Side-chain swaps in a minibinder against a sulfurtransferase

The target is a sulfurtransferase from a Gammaproteobacteria bacterium.

Target sequence: MSASSTFTEDGFLRCPQSWSSDLAQEVATTLEIELTDEHWQVIRGVRSFYMRTGKSLSMRPLIRVVRNEVDANLGSSLQLARLFGHRTSRNVAMISGLPKPSDCI

Starting binder sequence: NNIYYLYLIAKIEVNGKVVEMPVAVEFDKGIGDYDYEEESMKRLLKKLKEKGIKYEDEEEVEEELFNAIFEYLEQ

The two are predicted to dock like this:
Amino acid sequence: MSASSTFTEDGFLRCPQSWSSDLAQEVATTLEIELTDEHWQVIRGVRSFYMRTGKSLSMRPLIRVVRNEVDANLGSSLQLARLFGHRTSRNVAMISGLPKPSDCI
Amino acid sequence: NNIYYLYLIAKIEVNGKVVEMPVAVEFDKGIGDYDYEEESMKRLLKKLKEKGIKYEDEEEVEEELFNAIFEYLEQ
């Protein structure tokens, strides 16, 4: 994605508070991902975690948070990769309107 | 019971360049959870530096390693 006032040069939403389900659908469409109930469970979970902690999750913590706080059946490497494809944690953050995983120093 | 230890040759793409190397993987068949052994990540990072392949951070490299394992297992 190119840089804009809405998205970073890397394709992440600049302002998480401006996120909406419509924006999530637009991003997912660009990534060729059709959002199902399972996707929305993950999206809601990672956004909730971010609002509590300020953290956007790389792969290992993403799996752990989904397993512990969302659904044990979704909190696995294969299930998350099935749902969000290549660059799993990156795609979760992009669709969920969160900063790039581990983009904080 | 459901824990398996796999040794696979992964093709890992970092910054548009492909590195092919063996990766040790722990696989929990019961929940479909796989994770690389830490030495595999250390060897990958060392190989990237030796080949002069740039990466933004180690978390990005880790994600590419996870994806390479996933692609191997989906074949």

Every structure and every effect described here comes from a computed prediction of the interface, not from a measurement.

Variant 1. Binding with Glu56 to Lys and Phe66 to Gln is predicted to worsen sharply. In the starting binder, loop residue Glu56 pairs with target Lys100, while Phe66 on helix 2 rests against target Met59 and Arg60. The variant cannot be placed reliably, so either the reversed charge or the lost ring could be responsible. The start remains the current lead.

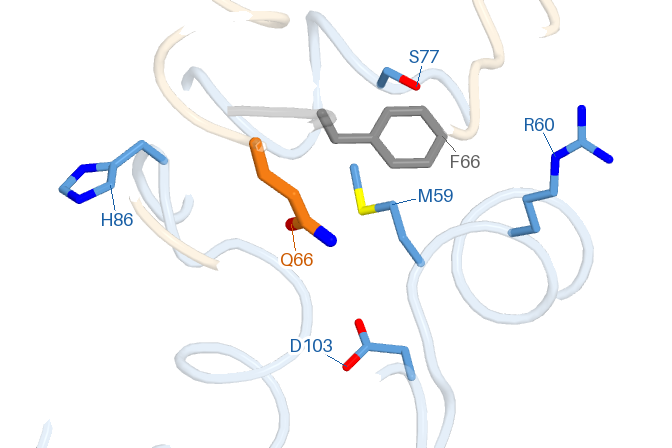
Phe66 to Gln near target Met59 and Arg60, with the old side chain gray, the new one orange and target residues blue. Dashes in these pictures mark polar contacts in a single prediction; a bond that most other predictions lack is treated as absent in the text.

Variant 2. Looking at Asn67 to Tyr, the predicted verdict on binding is strongly favorable. On helix 2, Asn67 touches and hydrogen-bonds to target His86. Tyrosine gives up that bond but covers both Gly85 and His86, and binder Glu64, Phe70 and Leu73 gain packing too. A broad ring probably suits this target loop better than a small amide. This becomes the current lead.

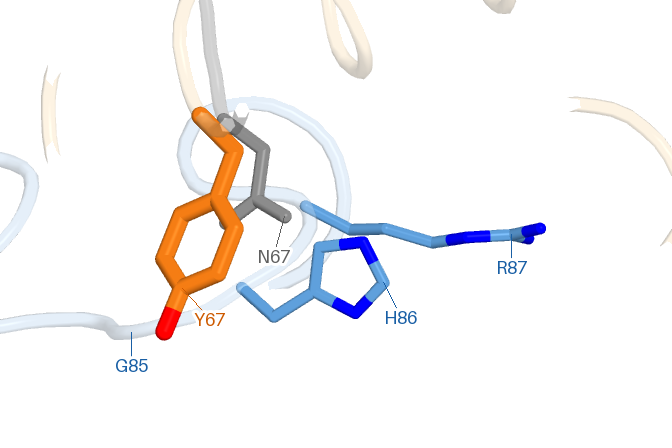
Asn67 to Tyr beside target Gly85, His86 and Arg87.

Variant 3. With Asp57 to Trp and Glu74 to Asp, the modelled binder appears to hold the target far less tightly. Both original residues form salt bridges, Asp57 from a loop to target Lys100 and Glu74 from helix 2 to target Arg82. One swap removes a charge and the other shortens its reach, but no dependable complex emerges and their effects cannot be separated. Neither is kept.

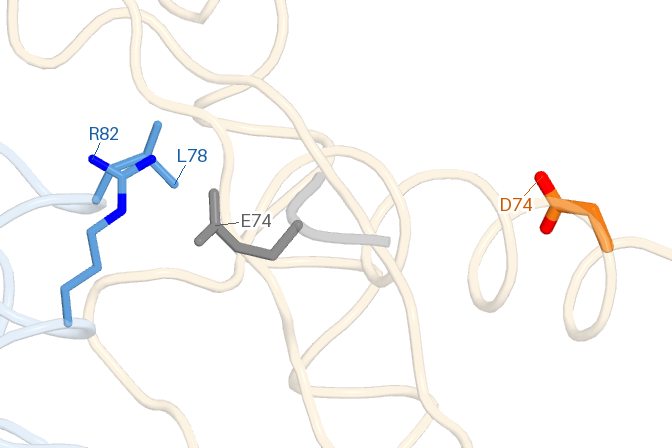
Glu74 to Asp near target Leu78 and Arg82, with the variant overlaid on the earlier design's pose.

Variant 4. Let's talk about Glu63 to Asp. It is predicted to help binding. Either acid at this helix 2 position lies against target Arg87 and Ser89, hydrogen-bonding to the Ser89 side chain and the backbone of Ser89 and Arg90. Those unchanged contacts do not explain the gain, though a shorter side chain may be easier to hold in place. Elsewhere, binder Glu60 picks up a salt bridge to target Arg90 as binder Glu74 loses its own. Asp63 joins the current lead.

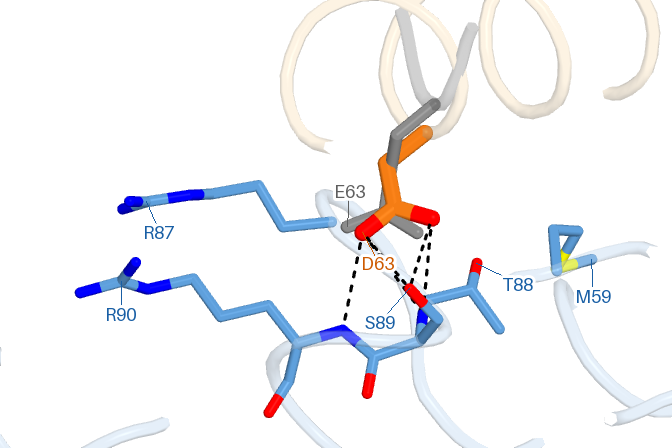
Glu63 to Asp against target Arg87, Thr88, Ser89 and Arg90.

Variant 5. With Tyr36 to Trp, the prediction is that the binder may well bind less avidly. On strand 3, both residues lean on target Arg60 and hydrogen-bond to it through their own backbone. The contacts leave the loss unexplained; perhaps the bulkier indole fits less comfortably. Tyr36 stays.

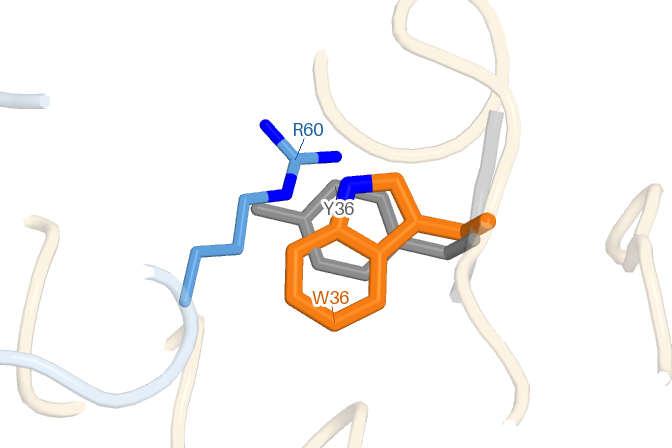
Tyr36 to Trp beside target Arg60.

Variant 6. The computed outcome of Ile31 to Arg is essentially no change in engagement. This loop residue trades a hydrogen bond from its backbone to target Ser76 for one to the backbone of target Gly75, while bringing positive charge near target Arg67. The gains and costs may cancel, and the swap is not kept.

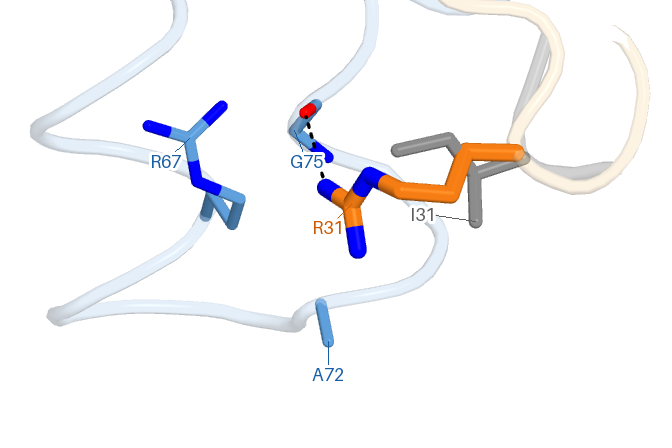
Ile31 to Arg near target Arg67, Ala72 and Gly75.

Variant 7. Binding with Asp63 to Asn is expected to worsen. The amide keeps its hydrogen bonds to target Ser89, but stops packing against it and loses the bond to the Arg90 backbone. Since the size is nearly identical, I suspect this site prefers a charged carboxylate, whose oxygens can both accept hydrogen bonds. The current lead keeps Asp63.

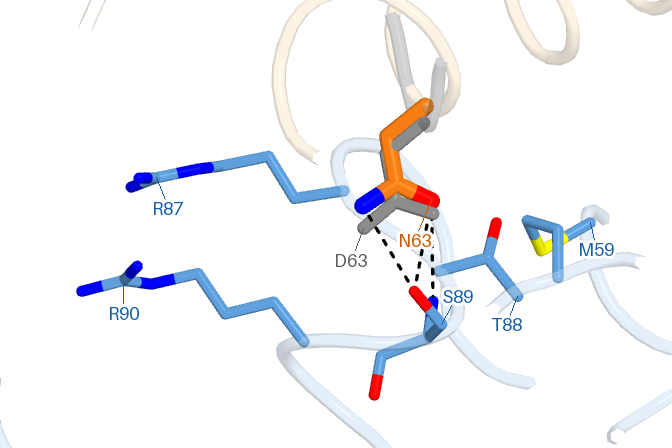
Asp63 to Asn facing target Arg87, Ser89 and Arg90.

Variant 8. For Gly32 to Glu with Asp33 to Leu, the computed verdict on binding is unfavorable. On strand 3, Glu32 replaces glycine's main-chain bond to target Leu78 with a hydrogen bond to Gln79. Asp33 pairs with target Arg67, touches Ser76 and hydrogen-bonds to Ser77, whereas leucine only grazes Ile63 and Arg67. Losing that polar network is a plausible cause, but the two swaps are not tested apart. Both are dropped.

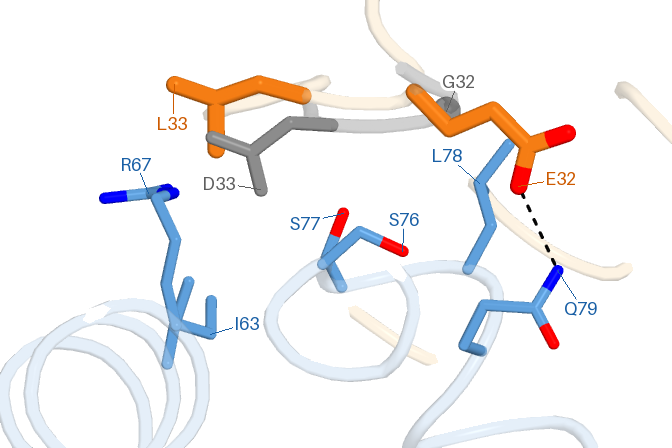
Gly32 to Glu and Asp33 to Leu near target Arg67, Ser77, Leu78 and Gln79.

Variant 9. With Glu64 to Asp, the modelled binder appears to bind about as tightly as before. The shorter acid on helix 2 no longer packs against target His86 but still hydrogen-bonds to it, suggesting that this bit of packing adds little. Glu64 stays.

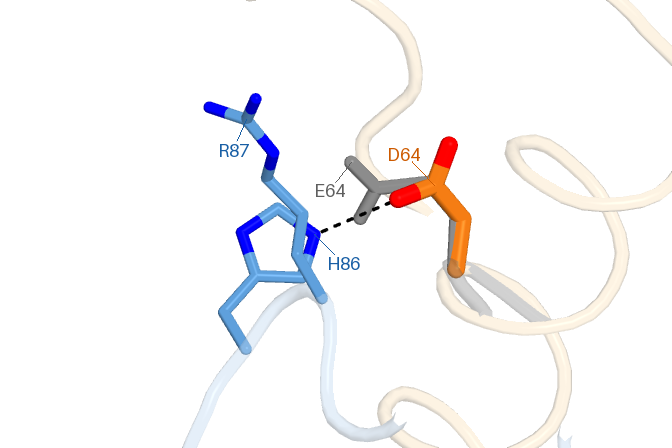
Glu64 to Asp beside target His86 and Arg87.

Variant 10. Consider Glu38 to Ala. It hurts predicted binding. Glu38 reaches from helix 1 to form a salt bridge with target Arg60, while alanine makes no lasting contact. Binder Glu62 pairs with that arginine instead, apparently without making up the difference. The swap is discarded.

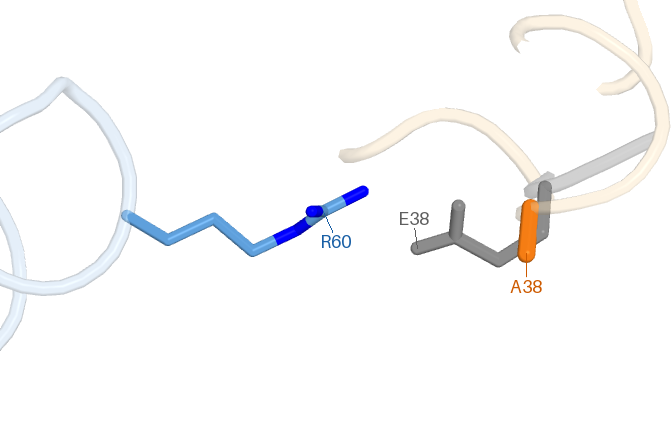
Glu38 to Ala opposite target Arg60.

Variant 11. With Tyr34 to Pro, the binder may well bind much as before, by this prediction. On strand 3, proline retains the bond from its backbone to target Ser77 and the contact with Leu78, though it no longer packs against Ser77. The aromatic ring seems dispensable, as does binder Gly32's main-chain bond, which also goes. The current lead is unchanged.

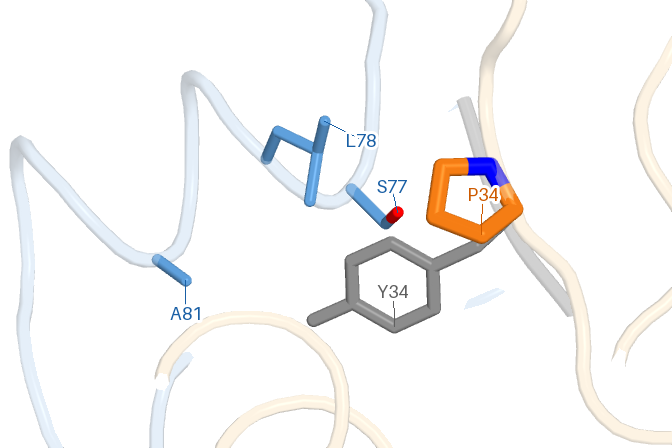
Tyr34 to Pro near target Ser77, Leu78 and Ala81.

Variant 12. The predicted outcome of Glu58 to Lys with Phe70 to Tyr is improved engagement. Both sit on helix 2. Position 58 has no consistent target partner before or after, and either ring at 70 lies across target Leu78, Ala81 and Arg82. Elsewhere, binder Asp33, Glu62 and Asp63 gain packing, while Phe27 and Gly32 release target Leu78 and Asp33 loses its salt bridge. These shifts offer no clear explanation, and neither swap can claim the credit alone. Both enter the current lead.

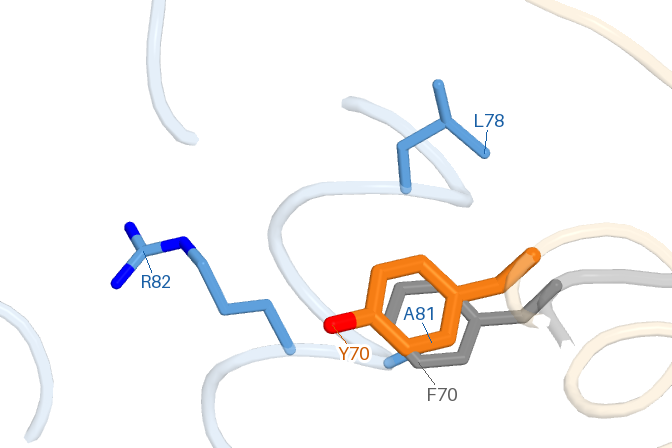
Phe70 to Tyr against target Leu78, Ala81 and Arg82.

Variant 13. Binding with Glu56 to Arg worsens in the prediction. The loop glutamate sits near the like-charged target Asp10 but forms a salt bridge with Lys100. Arginine turns that attraction into repulsion, which likely outweighs any relief near Asp10. This fits variant 1, where a positive charge also lands here. Glu56 stays.

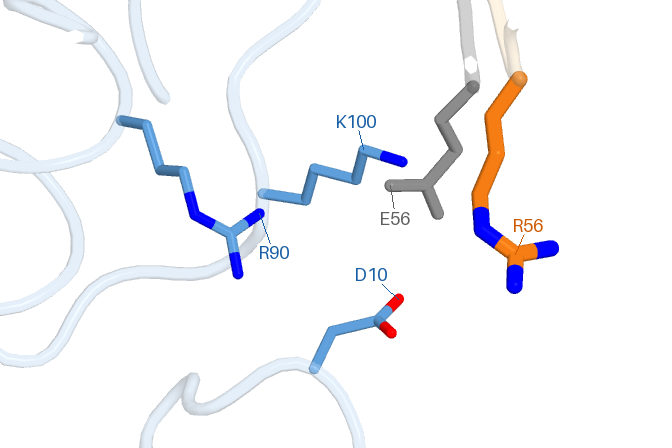
Glu56 to Arg among target Asp10, Arg90 and Lys100.

Variant 14. Looking at Leu73 to Ile, the predicted verdict on binding is neutral. Both isomers reach target Leu78 from helix 2, so this hydrophobic contact seems indifferent to branching. New contacts from binder Glu56 and Glu59 bring no net benefit, and Leu73 is retained.

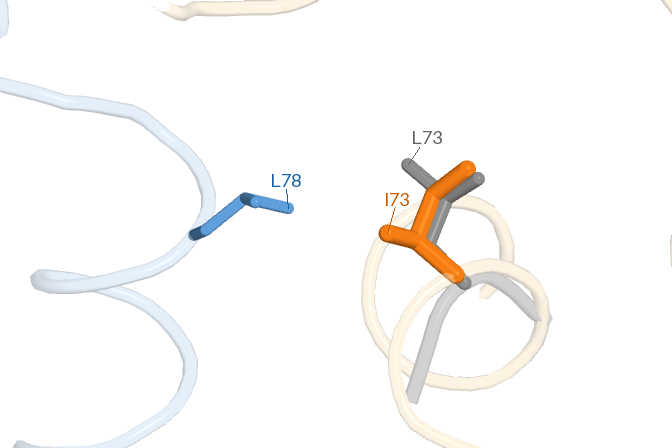
Leu73 to Ile beside target Leu78.

Variant 15. With Tyr70 to Ser, the modelled binder appears to bind less tightly. Serine still touches target Leu78 but no longer reaches Ala81 or Arg82, and binder Tyr34 loses its backbone bond to target Ser77. A hydroxyl alone seems a poor substitute for a ring spanning this target helix. The current lead keeps Tyr70.

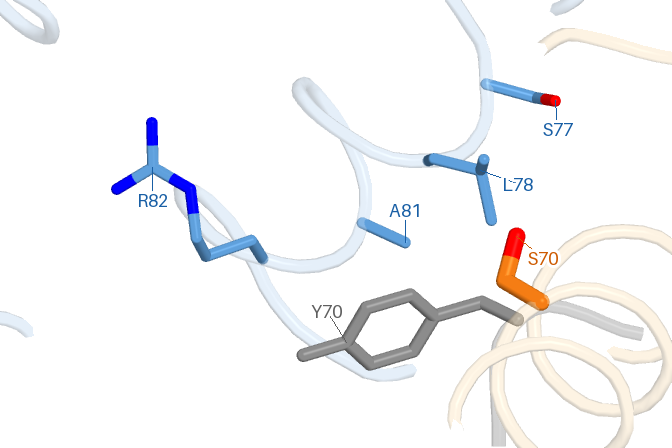
Tyr70 to Ser near target Ser77, Leu78, Ala81 and Arg82.

Variant 16. Take Asp63 to Asn, now alongside Lys58 and Tyr70. It again hurts predicted binding. The bond to the target's Arg90 backbone disappears, along with packing against Thr88 and Ser89, and binder Phe66 comes away from target Arg60. A similar loss in two backgrounds strengthens the case for a carboxylate, and Asp63 stays.

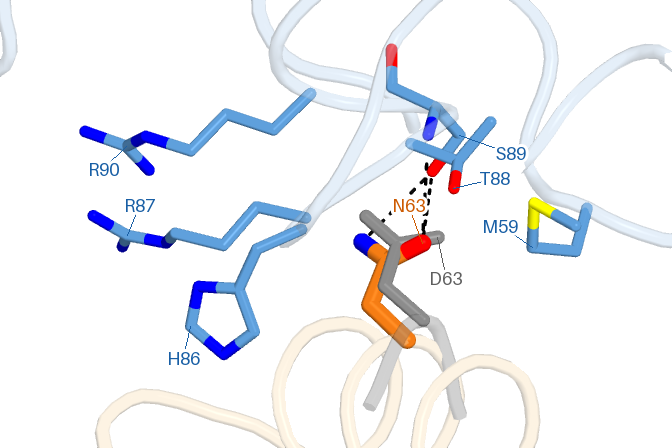
Asp63 to Asn beside target Arg87, Thr88, Ser89 and Arg90.

The best design overall is variant 12, which carries Glu58 to Lys, Glu63 to Asp, Asn67 to Tyr and Phe70 to Tyr. Its interface is confidently modelled, and it is predicted to bind far better than the start.

Final binder sequence: NNIYYLYLIAKIEVNGKVVEMPVAVEFDKGIGDYDYEEESMKRLLKKLKEKGIKYEDKEEVEDELFYAIYEYLEQ

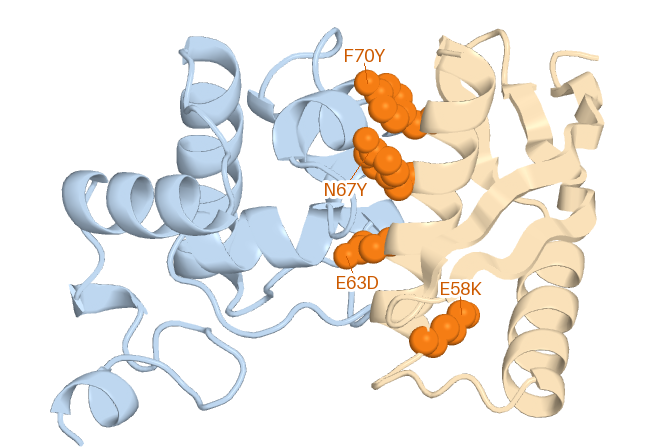
The final complex, with the target pale blue, the binder pale orange and side chains that differ from the start as orange spheres.

The predictions favor a binder whose helix 2 combines aromatic rings with a short acid. Tyr67 over target Gly85 and His86 gives the largest gain, and position 70 does best with a ring across target Leu78, Ala81 and Arg82. At 63, aspartate outdoes both glutamate and asparagine against target Ser89 and Arg90. Binder Phe66 covers target Met59 and Arg60 and looks worth keeping, though it is never changed alone.

Around that helix, the predictions favor Glu38 facing target Arg60, Glu56 facing target Lys100, and tyrosine over tryptophan at 36. Support for binder Gly32, Asp33, Asp57 and Glu74 comes only from paired swaps, while positions 31, 34, 64 and 73 tolerate the replacements tried. The changes to avoid are neutralizing the acids at 38 and 63, reversing the charge at 56, and shrinking the ring at 70 to a small polar side chain.